Interviewer: How does a nanobody grip a surface that mixes exposed backbone, oily patches and charges of both signs? That is the problem posed by this RelE/StbE family addiction module toxin from Synergistes jonesii.

The target sequence is: MGKYSVRLKKSEEKALASFDASTQRAIAAKLLSLAKDPYPQGCKKIHGLKNTWRIRSGNFRIVYAVHEDILLILVIRIGDRKDVYKGM

The starting nanobody is: EVQLLESGGGLVQPGGSLRLSCAASGRLFFLYDMGWFRQAPGKGREFVATIIARDGSTYYGDSVKGRFTISRDNSKNTAYLQMNSLRAEDTAVYYCAAILAIGGGSVYPEAYDYWGQGTQVTVSS

The two are predicted to dock like this:
Amino acid sequence: MGKYSVRLKKSEEKALASFDASTQRAIAAKLLSLAKDPYPQGCKKIHGLKNTWRIRSGNFRIVYAVHEDILLILVIRIGDRKDVYKGM
Amino acid sequence: EVQLLESGGGLVQPGGSLRLSCAASGRLFFLYDMGWFRQAPGKGREFVATIIARDGSTYYGDSVKGRFTISRDNSKNTAYLQMNSLRAEDTAVYYCAAILAIGGGSVYPEAYDYWGQGTQVTVSS
Repeated sequence: MGKYSVRLKKSEEKALASFDASTQRAIAAKLLSLAKDPYPQGCKKIHGLKNTWRIRSGNFRIVYAVHEDILLILVIRIGDRKDVYKGM
Repeated sequence: EVQLLESGGGLVQPGGSLRLSCAASGRLFFLYDMGWFRQAPGKGREFVATIIARDGSTYYGDSVKGRFTISRDNSKNTAYLQMNSLRAEDTAVYYCAAILAIGGGSVYPEAYDYWGQGTQVTVSS
């Protein structure tokens, strides 16, 4: 039940396409799991942003906003933990 | 970002069959919902079929149910539209479309971010 649509910003779609194959698979698996459960164990809320959360995949972080009213998860940033917050 | 290329269009007799292919670029094909749309001259794009990346669910427009089958082969980065029992009214340019929308799928052309150039299907009586 509770099935969300997951969309990526175009910039993050490009970023995901640039990662190596093993990283792509790991991140893709996390994104698929978010469609079923937007608040998995280990997610952390990012204060100061509306219903925006972070999960990990190895050294990478996935920052996403949850729009519960329309069952949408918008992936805002995917990046190495050193770099994911640059320019934010 | 994905680039899409349709193939397999052509001239076919009524009652015949045709298989369209949509080759996609990149390693992320398995995350894209895929759709087929068609457009006859002077008409808007009509929804034909969609296949959902998440679970492989398929949906069809009423005019093609039972005759057309959408499928995908993630190992070949390709979506397919098998068209059987073709009729003159199936004549159109067929477009492949894609969106990175895990869990979505849509009958609306406005939902899709990426489009192929189209392939002509002509059913001549």

Designer: The site spans two helices and a strand, and the binder meets it mainly through its CDR1 and CDR3 loops. Numbering runs sequentially along each chain, without an antibody scheme. All structures and binding effects here are computed estimates, untested by experiment. Each candidate is compared with the parent sequence, the best design so far.

Interviewer: What happens with p.Phe30Trp and p.Ala101Gln?

Designer: The pair is predicted to be very helpful, and this becomes the parent sequence. In CDR1, Phe30 touches the target's Ala28, while the broader tryptophan also covers Gln24 and Arg25 on that helix. In CDR3, Gln101 keeps alanine's contact with the target's Arg7 and reaches Ser5. Binder Arg27 loses its hydrogen bond to target Gln24, and binder Leu100 leaves target Leu8. Wider coverage probably outweighs those losses, though neither replacement can claim the credit alone.

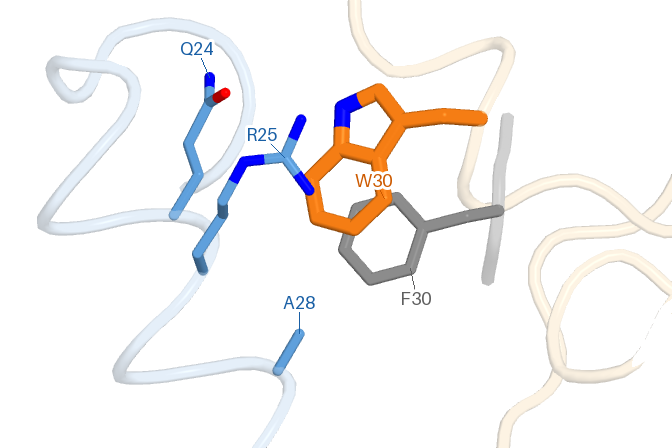
The p.Phe30Trp replacement beside target Gln24, Arg25 and Ala28, with the old side chain gray, the new one orange and target residues blue. Only one of the repeated predictions is pictured each time, with dashes for its possible hydrogen bonds; a bond that most other predictions lack is treated as absent in the text.

Interviewer: And p.Arg27Phe with p.Leu28His, in CDR1?

Designer: This candidate is far less likely to bind, by the model, which finds no reliable placement for it. In the parent, Arg27 hydrogen bonds to the target backbone at Ala17 and Phe19, and Leu28 rests against the target's Leu16, Ala17 and Gln24. Phenylalanine's ring cannot donate those bonds, and histidine is more polar than leucine, so either could be responsible.

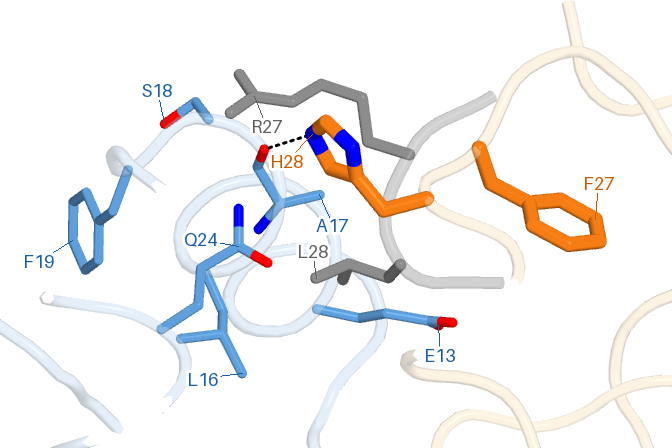
The p.Arg27Phe and p.Leu28His replacements near target Leu16, Ala17, Phe19 and Gln24.

Interviewer: What about p.Ile99Trp and p.Asp113Leu, in CDR3?

Designer: They are expected to hurt badly. The parent's Ile99 lies against the target's Arg7, and its Asp113 forms salt bridges with Arg7 and Lys10, despite the like charge of target Glu13 nearby. The candidate has no dependable pose. Leucine gives up the charge pairing, and tryptophan may crowd the same arginine.

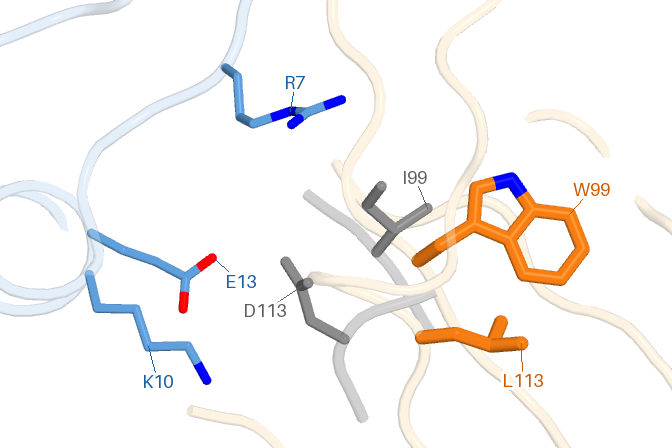
The p.Ile99Trp and p.Asp113Leu replacements with target Arg7, Lys10 and Glu13.

Interviewer: How do p.Leu28Met and p.Ile102Lys fare?

Designer: Binding is predicted to be much weaker, with no convincing complex. Ile102, in CDR3, pairs its backbone with the target's Val6 and sets its side chain among Val6, Leu31 and Leu32. Putting lysine's charge in that oily patch is plausibly costly, although the more flexible methionine at binder position 28 may contribute.

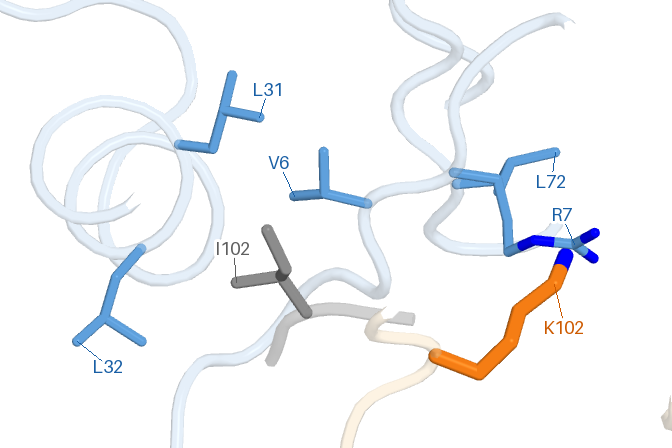
The p.Ile102Lys replacement, overlaid on the parent's pose, near target Val6, Leu31 and Leu32.

Interviewer: Suppose we take p.Leu28Ile with p.Leu100Thr?

Designer: That is predicted to be very harmful, and the binding pose becomes uncertain. The parent's Leu100, in CDR3, lies against the target's Glu13 and hydrogen bonds through its backbone to Arg7. Both new residues branch closer to the backbone than leucine does, which might spoil the fit of either loop.

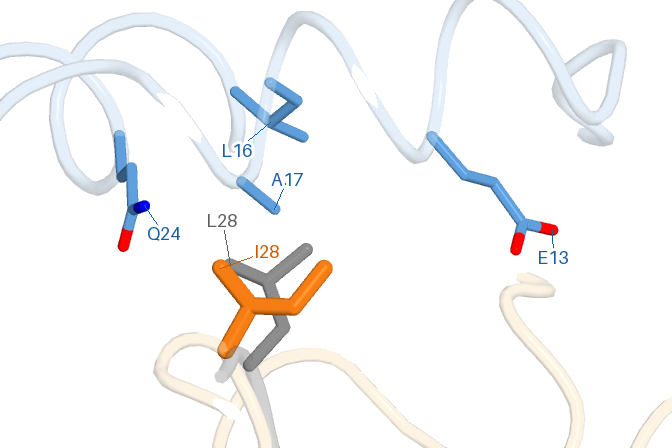
The p.Leu28Ile replacement beside target Leu16, Ala17 and Gln24.

Interviewer: What does p.Tyr114Ala do?

Designer: It makes the nanobody far less likely to bind, by the model. Tyr114, at the end of CDR3, hydrogen bonds to the target's Glu13, and with alanine no trustworthy pose emerges. A hydroxyl suits that carboxylate, but the ring may also support the binder's loop, and alanine removes both.

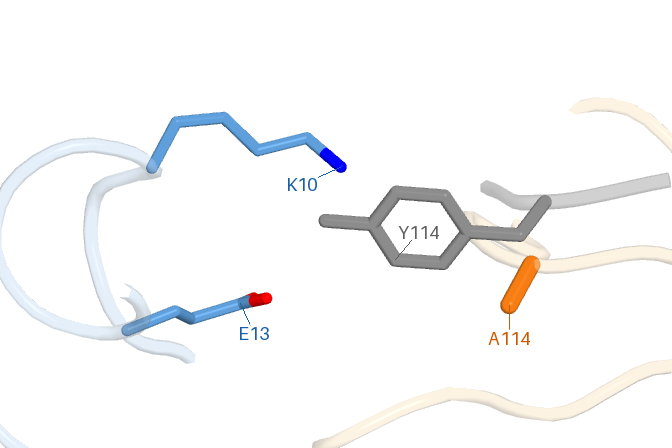
The p.Tyr114Ala replacement with target Lys10 and Glu13.

Interviewer: And p.Gln101Glu together with p.Asp113Trp?

Designer: The combination is expected to hurt severely, leaving the complex ill defined. Glutamate at 101 might seem suited to the target's Arg7, which the parent's glutamine touches along with Ser5. However, tryptophan removes Asp113's salt bridges to target Arg7 and Lys10. Their loss is a reasonable suspect, though the glutamate is not cleared.

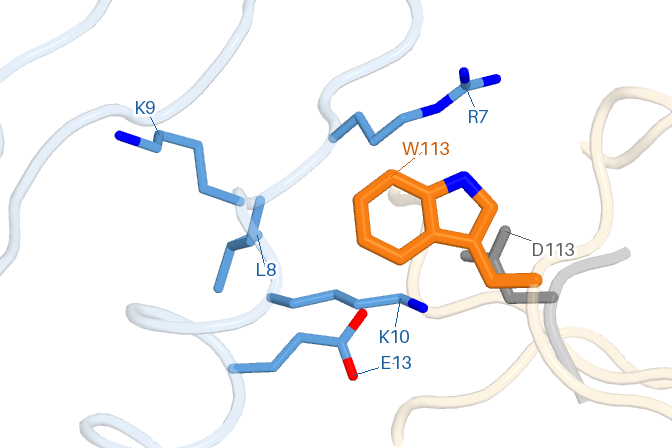
The p.Asp113Trp replacement near target Arg7, Lys10 and Glu13.

Interviewer: What comes of p.Leu100Tyr?

Designer: The candidate is predicted to bind much more weakly, and it cannot be placed with confidence. Leucine's spot against the target's Glu13 may be poorly suited to a long, rigid ring tipped with a hydroxyl.

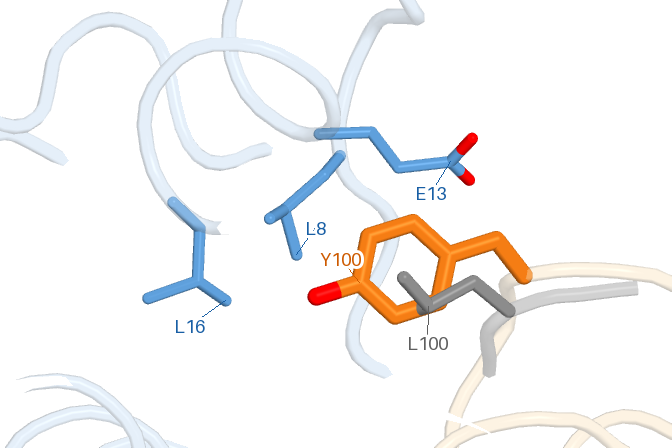
The p.Leu100Tyr replacement among target Leu8, Glu13 and Leu16.

Interviewer: How about p.Leu28Arg and p.Leu100Val?

Designer: A strongly harmful effect is predicted, with no settled pose. Arginine brings charge to the largely nonpolar surface around the target's Leu16 and Ala17, while valine shortens the side chain that meets target Glu13. This candidate cannot separate the two effects.

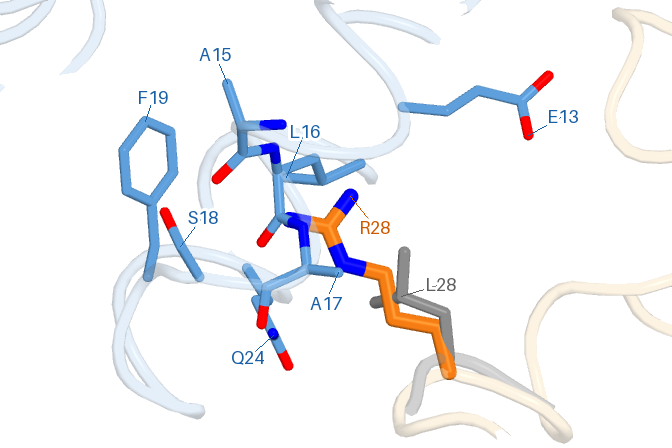
The p.Leu28Arg replacement, overlaid on the parent's pose, near target Leu16, Ala17 and Gln24.

Interviewer: What is the result of p.Trp30Gln with p.Gly103Tyr?

Designer: By the model, binding becomes much less likely, and no clear arrangement is found. Glutamine gives up the broad ring covering the target's Gln24, Arg25 and Ala28. Gly103, in CDR3, only grazes the target's Met1, Gly2 and Tyr4, but tyrosine there could crowd the chain or restrict the loop's turn.

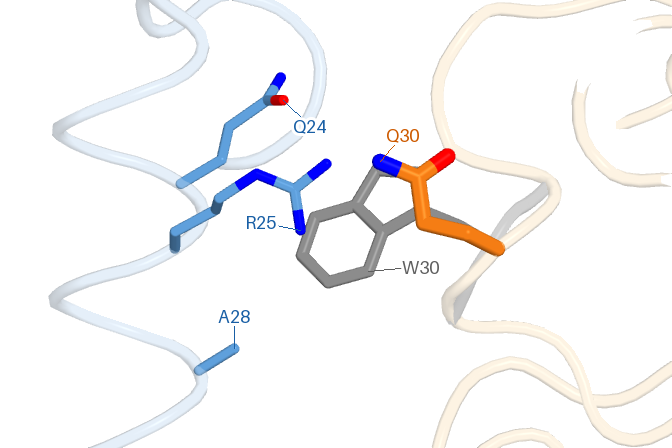
The p.Trp30Gln replacement, overlaid on the parent's pose, with target Gln24, Arg25 and Ala28.

Interviewer: And p.Arg27Gln plus p.Leu28Val?

Designer: They are expected to hurt a great deal. Gln27 merely brushes the target's Ala17 and Ser18, without arginine's hydrogen bonds to the backbone. Val28 keeps target Ala17 and Gln24 but misses Leu16. Both side chains are shorter, so lost reach is a plausible explanation.

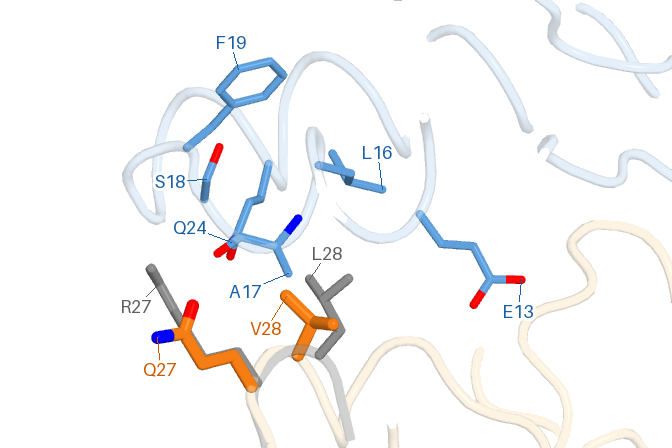
The p.Arg27Gln and p.Leu28Val replacements near target Leu16, Ala17, Ser18, Phe19 and Gln24.

Interviewer: Where does p.Leu100Phe leave us?

Designer: With a candidate predicted to bind more weakly, though the drop is smaller than with tyrosine. The ring touches the target's Leu8 and Leu16 as well as Glu13, but the backbone hydrogen bond to Arg7 is gone, and binder Trp30 loses target Arg25. The extra bulk may shift the binder, so more contact need not mean a better fit.

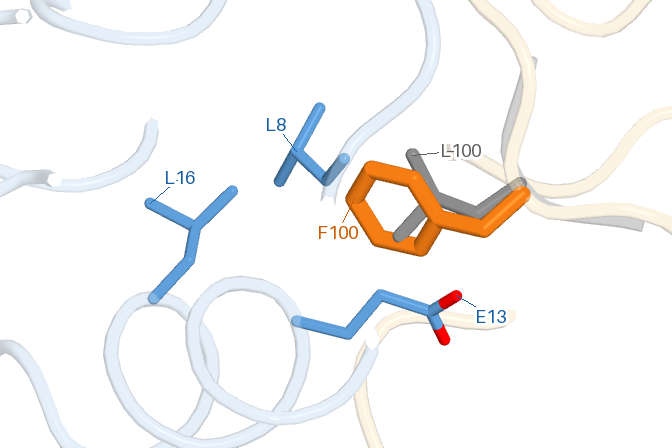
The p.Leu100Phe replacement among target Leu8, Glu13 and Leu16.

Interviewer: What about p.Ile102Asn?

Designer: It is predicted to be highly harmful, and no credible pose remains. Asparagine could in principle keep the backbone bond to the target's Val6, but its amide is a poor partner for target Leu31 and Leu32. Together with the lysine candidate, this suggests the position needs a hydrophobic side chain.

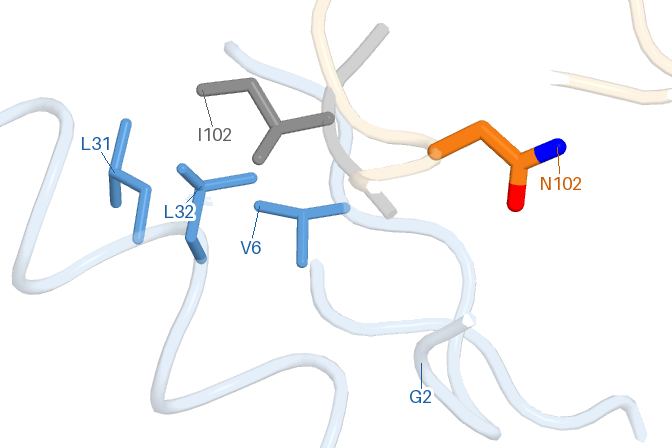
The p.Ile102Asn replacement with target Val6, Leu31 and Leu32.

Interviewer: And p.Leu100Val by itself?

Designer: Much weaker binding is predicted, again without a reliable complex, so valine alone could account for the earlier result with p.Leu28Arg. It may fall short of leucine's packing against the target's Glu13. Since larger rings also fare worse, shape seems to matter here beyond oiliness.

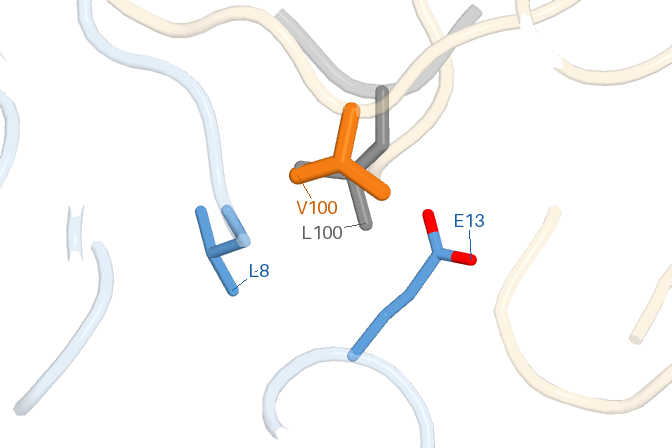
The p.Leu100Val replacement beside target Leu8 and Glu13.

Interviewer: What does p.Tyr108Arg bring?

Designer: It is expected to help, and the candidate becomes the parent sequence. Neither tyrosine nor arginine at this CDR3 position touches the target consistently, so the contacts do not explain the gain.

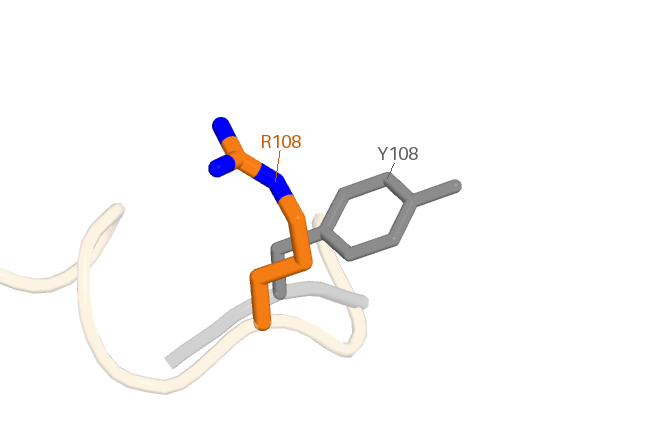
The p.Tyr108Arg replacement, with no target residue close enough to be drawn.

Interviewer: How do p.Gly104Arg and p.Gly105Val turn out?

Designer: This candidate is predicted to bind much more tightly and takes over as the parent sequence. Neither CDR3 glycine has a lasting target contact. Now Arg104 hydrogen bonds to the backbone of the target's Lys3 and lies along Tyr4 and Ser5, while Val105 meets Met1. Binder Gln101 also gains a hydrogen bond to target Ser5, and binder Gly103 pairs backbones with target Gly2. The two replacements may jointly steady a flexible loop against the target's N-terminus.

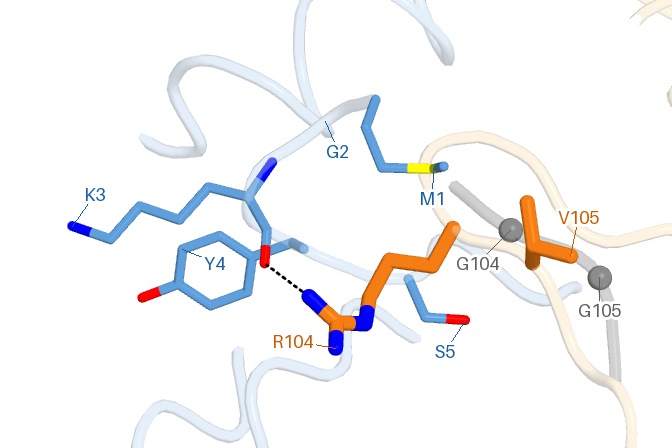
The p.Gly104Arg and p.Gly105Val replacements along target Met1, Gly2, Lys3, Tyr4 and Ser5.

Interviewer: What follows from p.Gly103Ser with p.Val105Arg?

Designer: The pair is expected to hurt substantially. Ser103 hydrogen bonds to the target backbone at Gly2 and Tyr4, in place of glycine's backbone pairing, but Arg105 loses valine's hold on target Met1. Binder Trp30 and Leu31 both leave target Ala28, and binder Gln101 no longer packs against target Ser5. Such scattered losses suggest the whole binder sits differently.

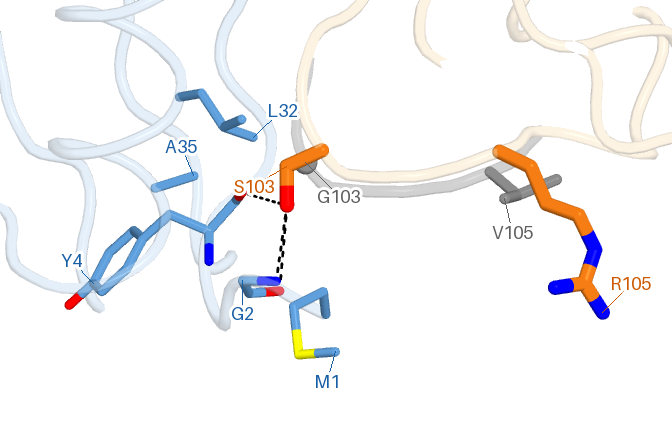
The p.Gly103Ser and p.Val105Arg replacements near target Met1, Gly2 and Tyr4.

Interviewer: And p.Ile99Thr?

Designer: That candidate is less likely to bind, by the model. Isoleucine rests against the target's Arg7, whereas threonine scarcely reaches it. Arginine's hydrocarbon stem offers a packing surface, which the smaller, polar residue probably covers less well.

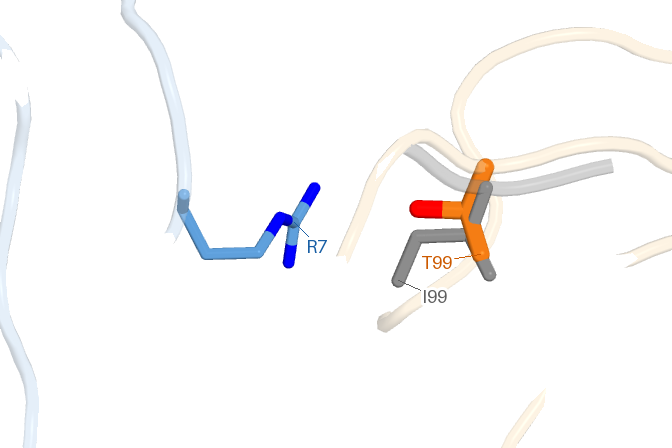
The p.Ile99Thr replacement beside target Arg7.

Interviewer: What is the effect of p.Arg27Leu?

Designer: It is predicted to be harmful. Leucine loses the hydrogen bonds to the target backbone at Ala17 and Phe19 and finds no stable contact instead. Binder Leu31 moves from target Ala28 to Leu16, which binder Leu28 no longer touches. Arginine therefore seems to help hold CDR1 in position.

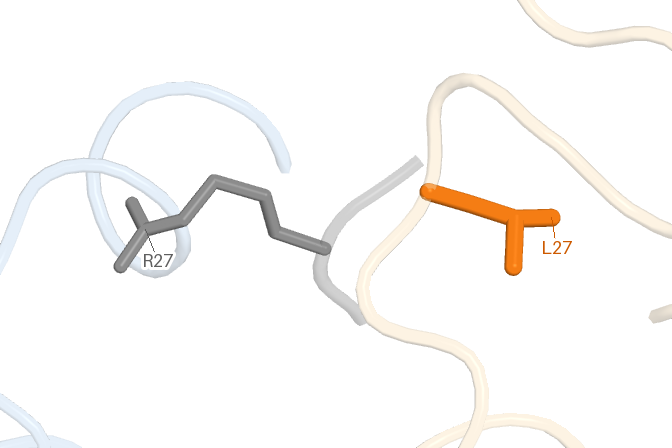
The p.Arg27Leu replacement, with the parent overlaid on the new pose and no target residue close enough to be drawn.

Interviewer: Which design comes out best overall?

Designer: The one carrying p.Phe30Trp, p.Ala101Gln, p.Gly104Arg, p.Gly105Val and p.Tyr108Arg. It is predicted to bind much more tightly than the starting nanobody, with a confidently modeled interface.

Its sequence is: EVQLLESGGGLVQPGGSLRLSCAASGRLFWLYDMGWFRQAPGKGREFVATIIARDGSTYYGDSVKGRFTISRDNSKNTAYLQMNSLRAEDTAVYYCAAILQIGRVSVRPEAYDYWGQGTQVTVSS

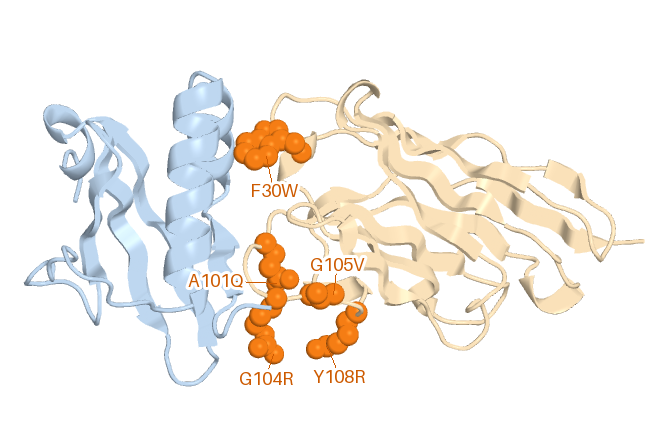
The whole final complex, with the target pale blue, the binder pale orange and side chains that differ from the start as orange spheres.

Interviewer: So what does this target want from a binder?

Designer: The predictions favor a CDR3 that follows the target's strand and N-terminus, with backbone hydrogen bonds from binder positions 100, 102 and 103. They favor isoleucine at 99 against target Arg7, leucine at 100 against Glu13, and hydrophobic isoleucine at 102 against Leu31 and Leu32. Binder Tyr114 supplies a hydrogen bond to target Glu13, and in CDR1, Arg27 supplies donors for the target backbone.

Other preferences rest on paired replacements and are less certain. On the binder, these are Leu28 and a broad Trp30 against the helices, Gln101 beside the strand, Gly103, Arg104 and Val105 along the N-terminus, and an acidic Asp113 between the target's Arg7 and Lys10. Binder Arg108 is favored without an evident contact.

The predictions argue against polar residues at binder positions 99 and 102, either shrinking or enlarging Leu100, and stripping away the side chains that hydrogen bond from 27 and 114.